Researcher: The surface this nanobody covers is a patch of strands and neighbouring helices on the protein component of Streptococcus ribonuclease P.

The target sequence is: MKKTHRVKSDKDFKAIFDYGKSAANRHFVLYYLDKNYPHYRVGLSVSKKLGNAVVRNNIKRKIRHAFMELSQDIDHKDYVIIARKGVENLDYQAIKKNMIHVFSIAKCYSKKG

The starting binder is: EVQLVESGGGLVQPGGSLRLSCAASGFTLDPVEFIHWVRRAPGKGEELVARILADIGMTYYADSVKGRFTISADISKNTAYLQMNSLRVEDTAVYYCARDIFEDGVVVRVGSNLHWGQGTLVTVSS

Modeller: Every structure and effect here comes from a model's assessment of the interface, not from measurement. Numbering runs sequentially along each chain, without an antibody scheme.

Researcher: The first trial puts threonine in place of Arg109, a CDR3 residue that grazes target Tyr19, Gly20 and Lys21. What happens?

Modeller: It is predicted to be tolerated, without benefit. Threonine still brushes target Gly20 and Lys21, suggesting the long side chain contributes little here. The start remains the working design.

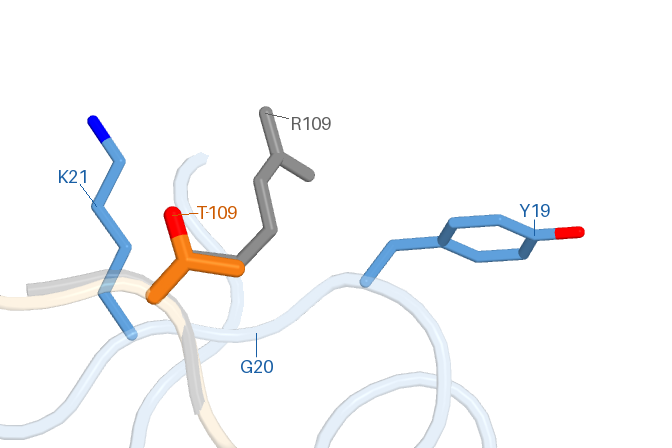
Threonine (orange) in place of Arg109 (gray), with target Tyr19, Gly20 and Lys21 in blue. Dashes in these pictures mark polar contacts in a single prediction; some don't hold up in repeat predictions, and the text doesn't count them.

Researcher: And threonine in place of Asp30, in CDR1, where aspartate lightly touches target Ser47?

Modeller: The predicted effect is neutral. Threonine only skims target Ser47 and Lys49, probably too lightly to matter. Asp30 stays.

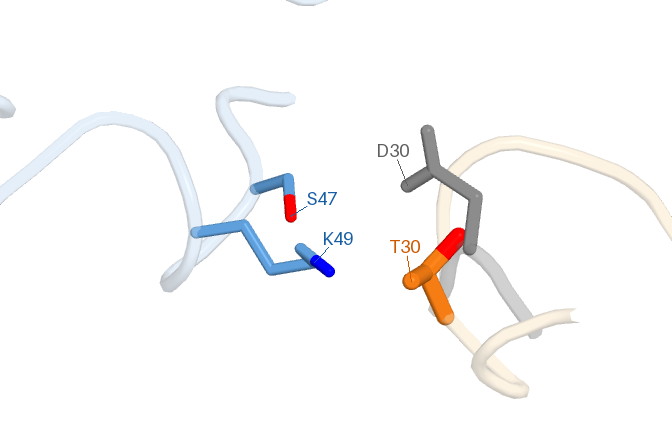
Threonine in place of Asp30, with target Ser47 and Lys49.

Researcher: In CDR2, Met58 rests against target Phe13, Phe17 and Val80. What about lysine in its place?

Modeller: That design is about as likely to bind, by the model. Lysine keeps the contact with target Phe13, forms a salt bridge with Asp10 and hydrogen-bonds to the Lys8 backbone. These polar gains may just offset lost hydrophobic packing. Met58 stays.

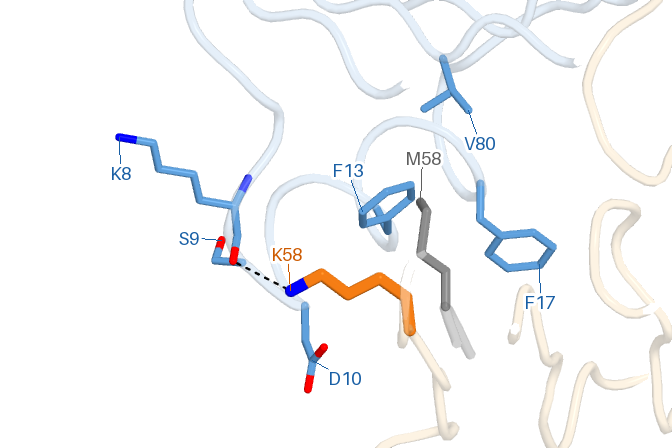
Lysine in place of Met58, with target Lys8, Asp10, Phe13, Phe17 and Val80.

Researcher: What about alanine in place of Val32, which sits in CDR1 against target Ser47 and Ile82?

Modeller: This is predicted to stabilize the complex, and it enters the working design. Alanine contacts target Val29 and Ile82, and its backbone hydrogen-bonds to target Tyr31. Binder Glu33 gains a salt bridge with target Arg84. The smaller side chain probably lets the loop settle closer.

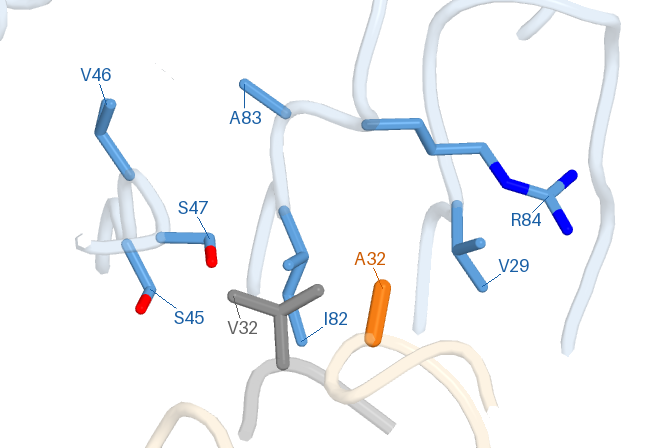
Alanine in place of Val32, with target Val29, Ser47, Ile82 and Arg84.

Researcher: Val108 in CDR3 pairs backbone to backbone with target Ser22. How does threonine in its place fare?

Modeller: The predicted effect is positive, and Thr108 is carried forward. The pairing persists, while binder Val110 gains a backbone hydrogen bond with target Gly20 and contact with Lys21. Threonine keeps valine's strand-favoring branched shape and may suit this edge by being more polar, though its own contacts don't explain the gain.

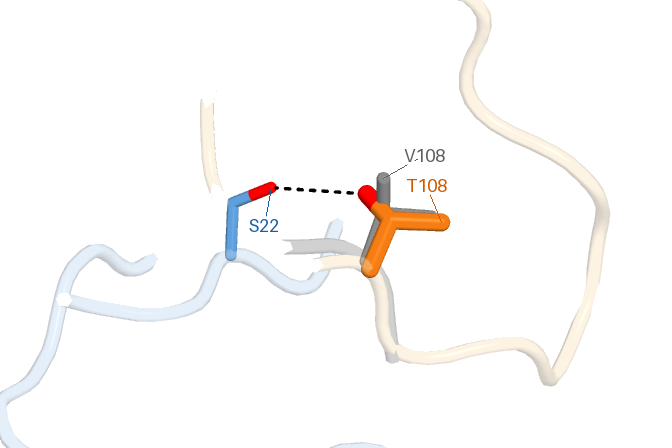
Threonine in place of Val108, with target Ser22.

Researcher: Next is methionine in place of Ala32, which touches target Ile82 and hydrogen-bonds to target Tyr31.

Modeller: That design is far less likely to bind, by the model. Methionine reaches target Ser45 and Ile82, but the hydrogen bond disappears, and binder Asp30 and Glu33 both lose salt bridges with target Arg84. Its bulk probably displaces CDR1. Ala32 stays.

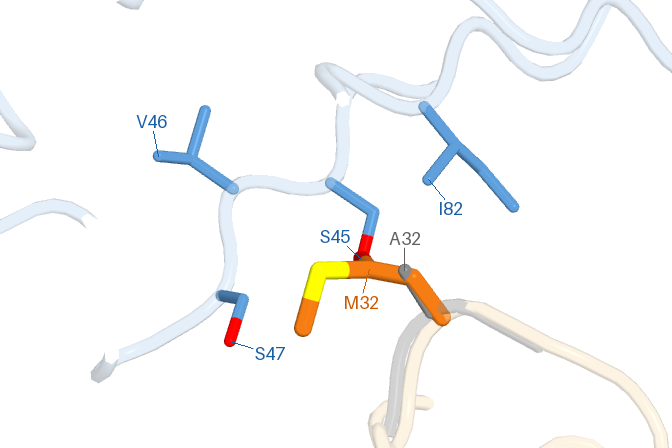
Methionine in place of Ala32, with the old binder laid onto the new pose beside target Ser45 and Ile82.

Researcher: Asp55 in CDR2 hydrogen-bonds to target Ser45 through both backbone and side chain, and contacts target Ser47 and Ile82. What does alanine in its place do?

Modeller: It is predicted to be strongly advantageous and joins the working design. Alanine keeps the backbone bond to target Ser45 and the contact with Ile82, while binder Arg51 trades a hydrogen bond to the target Phe17 backbone for a salt bridge with target Asp18. Burying a carboxylate beside isoleucine may cost more than its hydrogen bond repays.

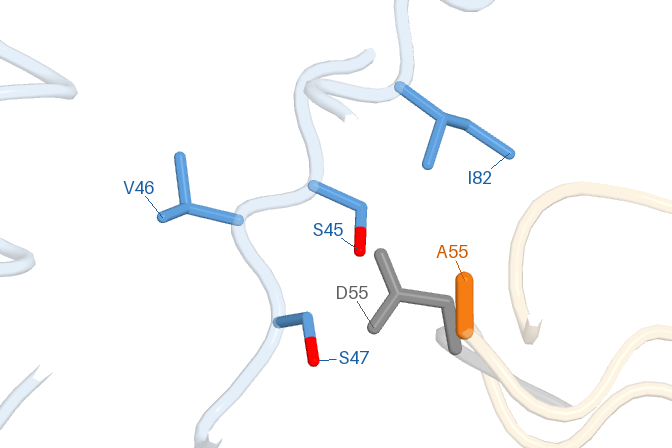
Alanine in place of Asp55, with target Ser45, Ser47 and Ile82.

Researcher: And leucine in place of Thr28, a CDR1 residue now just brushing target Lys49?

Modeller: The replacement is predicted to be tolerated, with no gain. Leucine finds no lasting target contact, so its hydrophobic surface seems to go unused. Thr28 stays.

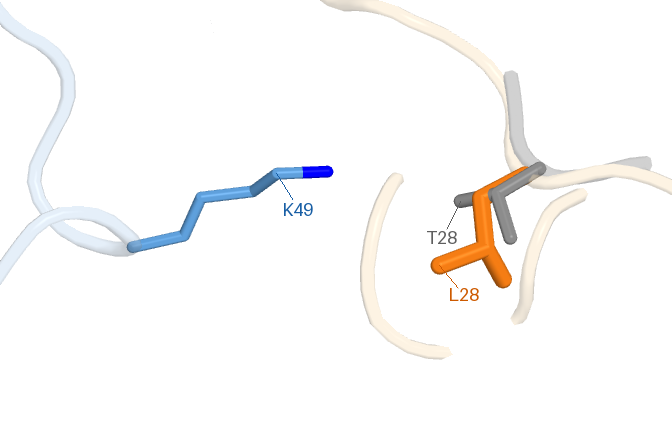
Leucine in place of Thr28, with target Lys49.

Researcher: What about serine in place of Ala32, which lies against target Val29 and Ile82 and bonds to Tyr31?

Modeller: The predicted effect is strongly negative, so alanine remains. Serine keeps all those contacts, which leaves the drop unexplained by them. Plausibly its hydroxyl is costly to bury between hydrophobic side chains. Taken with valine and methionine, this suggests the position needs something both small and nonpolar.

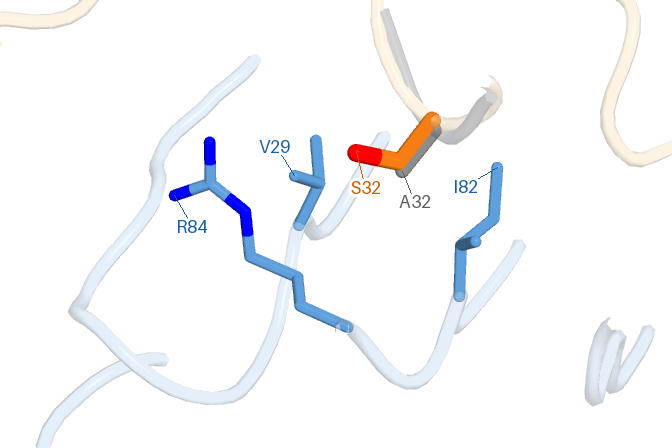
Serine in place of Ala32, with target Val29, Ile82 and Arg84.

Researcher: Binder Asp30 now forms a salt bridge with target Arg84. What happens with tyrosine in its place?

Modeller: It is predicted to destabilize the complex greatly. Tyrosine only grazes target Arg84 and Lys85, and binder Glu33 and Arg51 lose their salt bridges too. Charge pairing appears important in this pose, whereas the neutral threonine trial involves a design without that bridge. Asp30 stays.

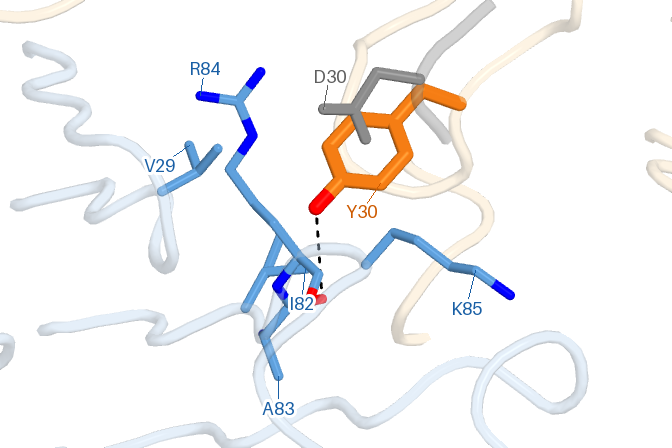
Tyrosine in place of Asp30, with target Arg84 and Lys85.

Researcher: How about proline in place of Phe34, whose ring in CDR1 meets target Phe17 and Tyr31?

Modeller: That is predicted to be damaging, and Phe34 stays. Proline touches both partners, but binder Ile56 loses target Phe17, and binder Phe102 loses target Ala23 and Ala24. Proline probably fills this aromatic cluster less well and may also strain the backbone.

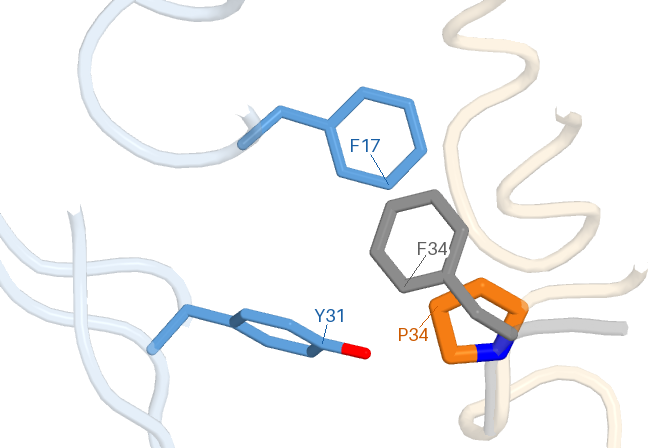
Proline in place of Phe34, with target Phe17 and Tyr31.

Researcher: Phe102 in CDR3 lies across target Ser22, Ala23, Ala24 and Val29. What about threonine in its place?

Modeller: The design is less likely to bind, by the model. Of those partners threonine keeps only Val29, adding a hydrogen bond to target Arg84. That bond apparently cannot make up for the ring's broad coverage. Phe102 stays.

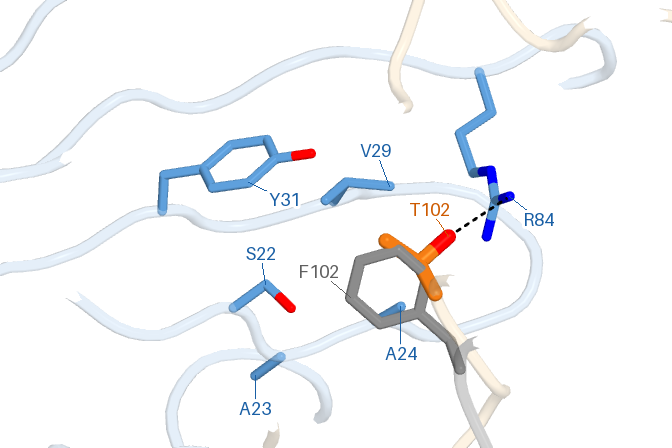
Threonine in place of Phe102, with target Ser22, Ala23, Ala24, Val29 and Arg84.

Researcher: And valine in place of Phe34, against the same target Phe17 and Tyr31?

Modeller: The predicted effect is negative. Valine reaches both, but binder Ile56 loses target Phe13 and Phe17, and binder Arg51 loses its salt bridge. As with proline, a smaller side chain seems to support the surrounding packing less well. The working design is unchanged.

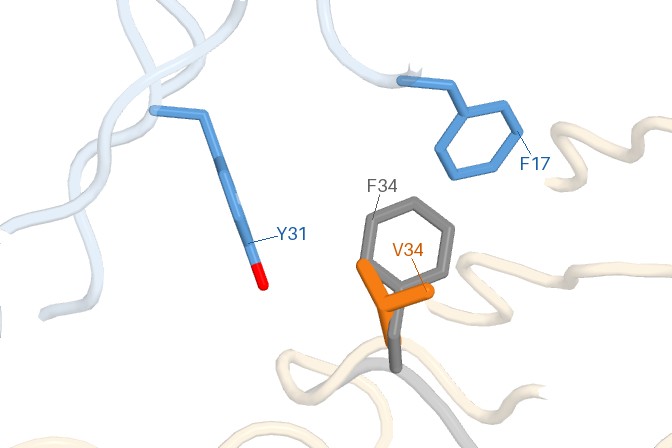
Valine in place of Phe34, with target Phe17 and Tyr31.

Researcher: What does leucine in place of Phe102 do, where the ring spans target Ser22 to Ala24 and Val29?

Modeller: It is predicted to destabilize the complex. Leucine contacts only target Val29, although binder Gly105 gains a backbone bond with target Ala24. Hydrophobicity alone seems insufficient without the flat ring, so Phe102 remains.

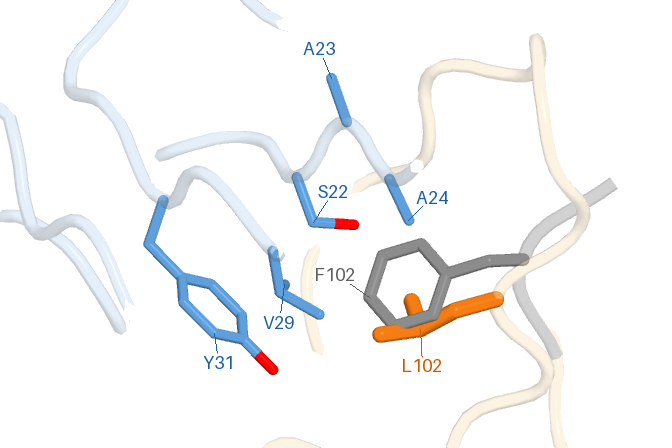
Leucine in place of Phe102, with target Ser22, Ala23, Ala24 and Val29.

Researcher: Val107 in CDR3 touches target Lys21 and Ala106. How does tyrosine in its place fare?

Modeller: By the model, that design is much less likely to bind. Tyrosine keeps both contacts, adds target Tyr32 and Ile105, and hydrogen-bonds to target Lys21 and Tyr32. These richer contacts don't explain the loss, though the ring may be awkward to accommodate. Val107 stays.

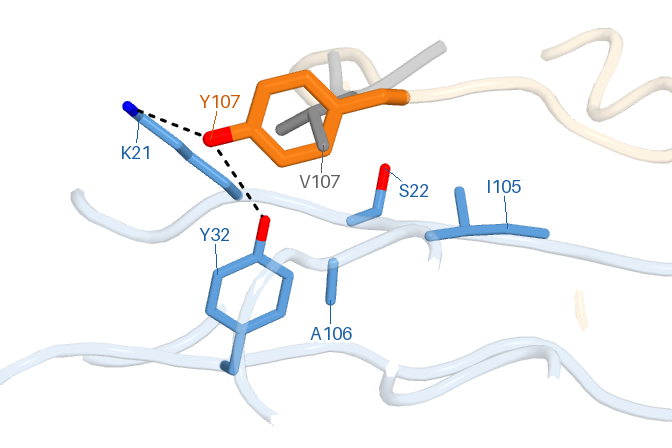
Tyrosine in place of Val107, with target Lys21, Tyr32, Ile105 and Ala106.

Researcher: And tyrosine in place of Phe102, again over target Ser22 to Ala24 and Val29?

Modeller: It is predicted to be severely damaging and is not kept. Tyrosine retains target Ala24 and Val29 and hydrogen-bonds to Tyr31, but loses Ser22 and Ala23. Satisfying the hydroxyl may pull the ring away from the strand.

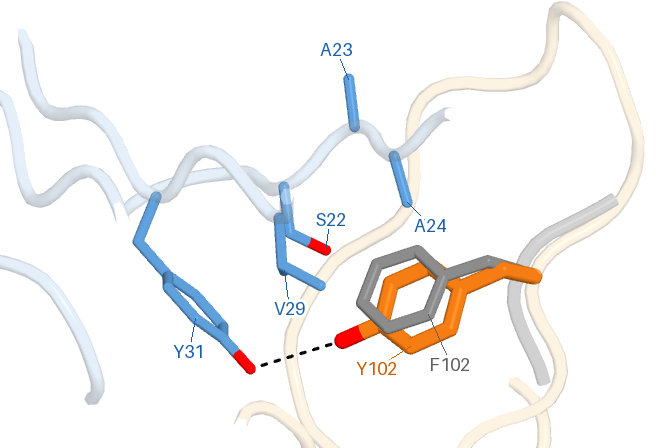
Tyrosine in place of Phe102, with target Ser22, Ala23, Ala24, Val29 and Tyr31.

Researcher: Which variant ranks highest overall?

Modeller: The one with alanine in place of Val32, alanine in place of Asp55 and threonine in place of Val108. By the model, it is far more likely to bind than the start.

Its sequence is: EVQLVESGGGLVQPGGSLRLSCAASGFTLDPAEFIHWVRRAPGKGEELVARILAAIGMTYYADSVKGRFTISADISKNTAYLQMNSLRVEDTAVYYCARDIFEDGVVTRVGSNLHWGQGTLVTVSS

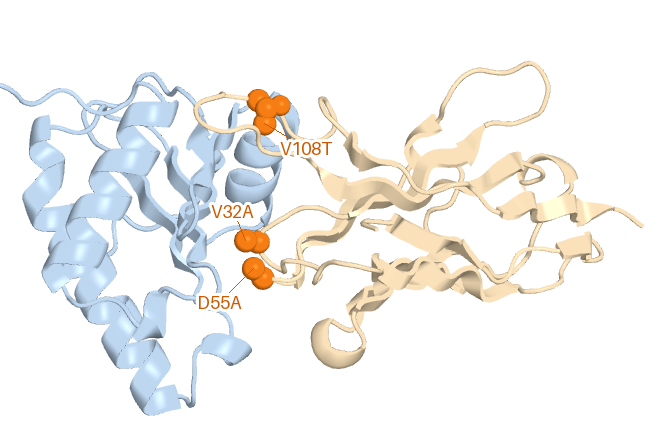
The final complex, with the target pale blue, the binder pale orange and the side chains that differ from the start as orange spheres.

Researcher: So what does this target want from a binder?

Modeller: The predictions favor small, nonpolar side chains at binder positions 32 and 55, beside target Ile82. They favor phenylalanine at binder position 34, against target Phe17 and Tyr31, and at 102, across target Ser22 to Ala24 and Val29. In the preferred pose, binder Leu53, Ile56 and Met58 also cover target Phe17, acidic binder residues 30 and 33 pair with target Arg84, and binder Arg51 pairs with target Asp18. Along CDR3, the model prefers compact valine at 107 and threonine at 108, whose backbone bonds to target Ser22.

In the binder, the predictions argue against bulk or a hydroxyl at 32, aspartate at 55, smaller side chains at 34 or 102, and tyrosine at 30, 102 or 107, even where a replacement adds hydrogen bonds.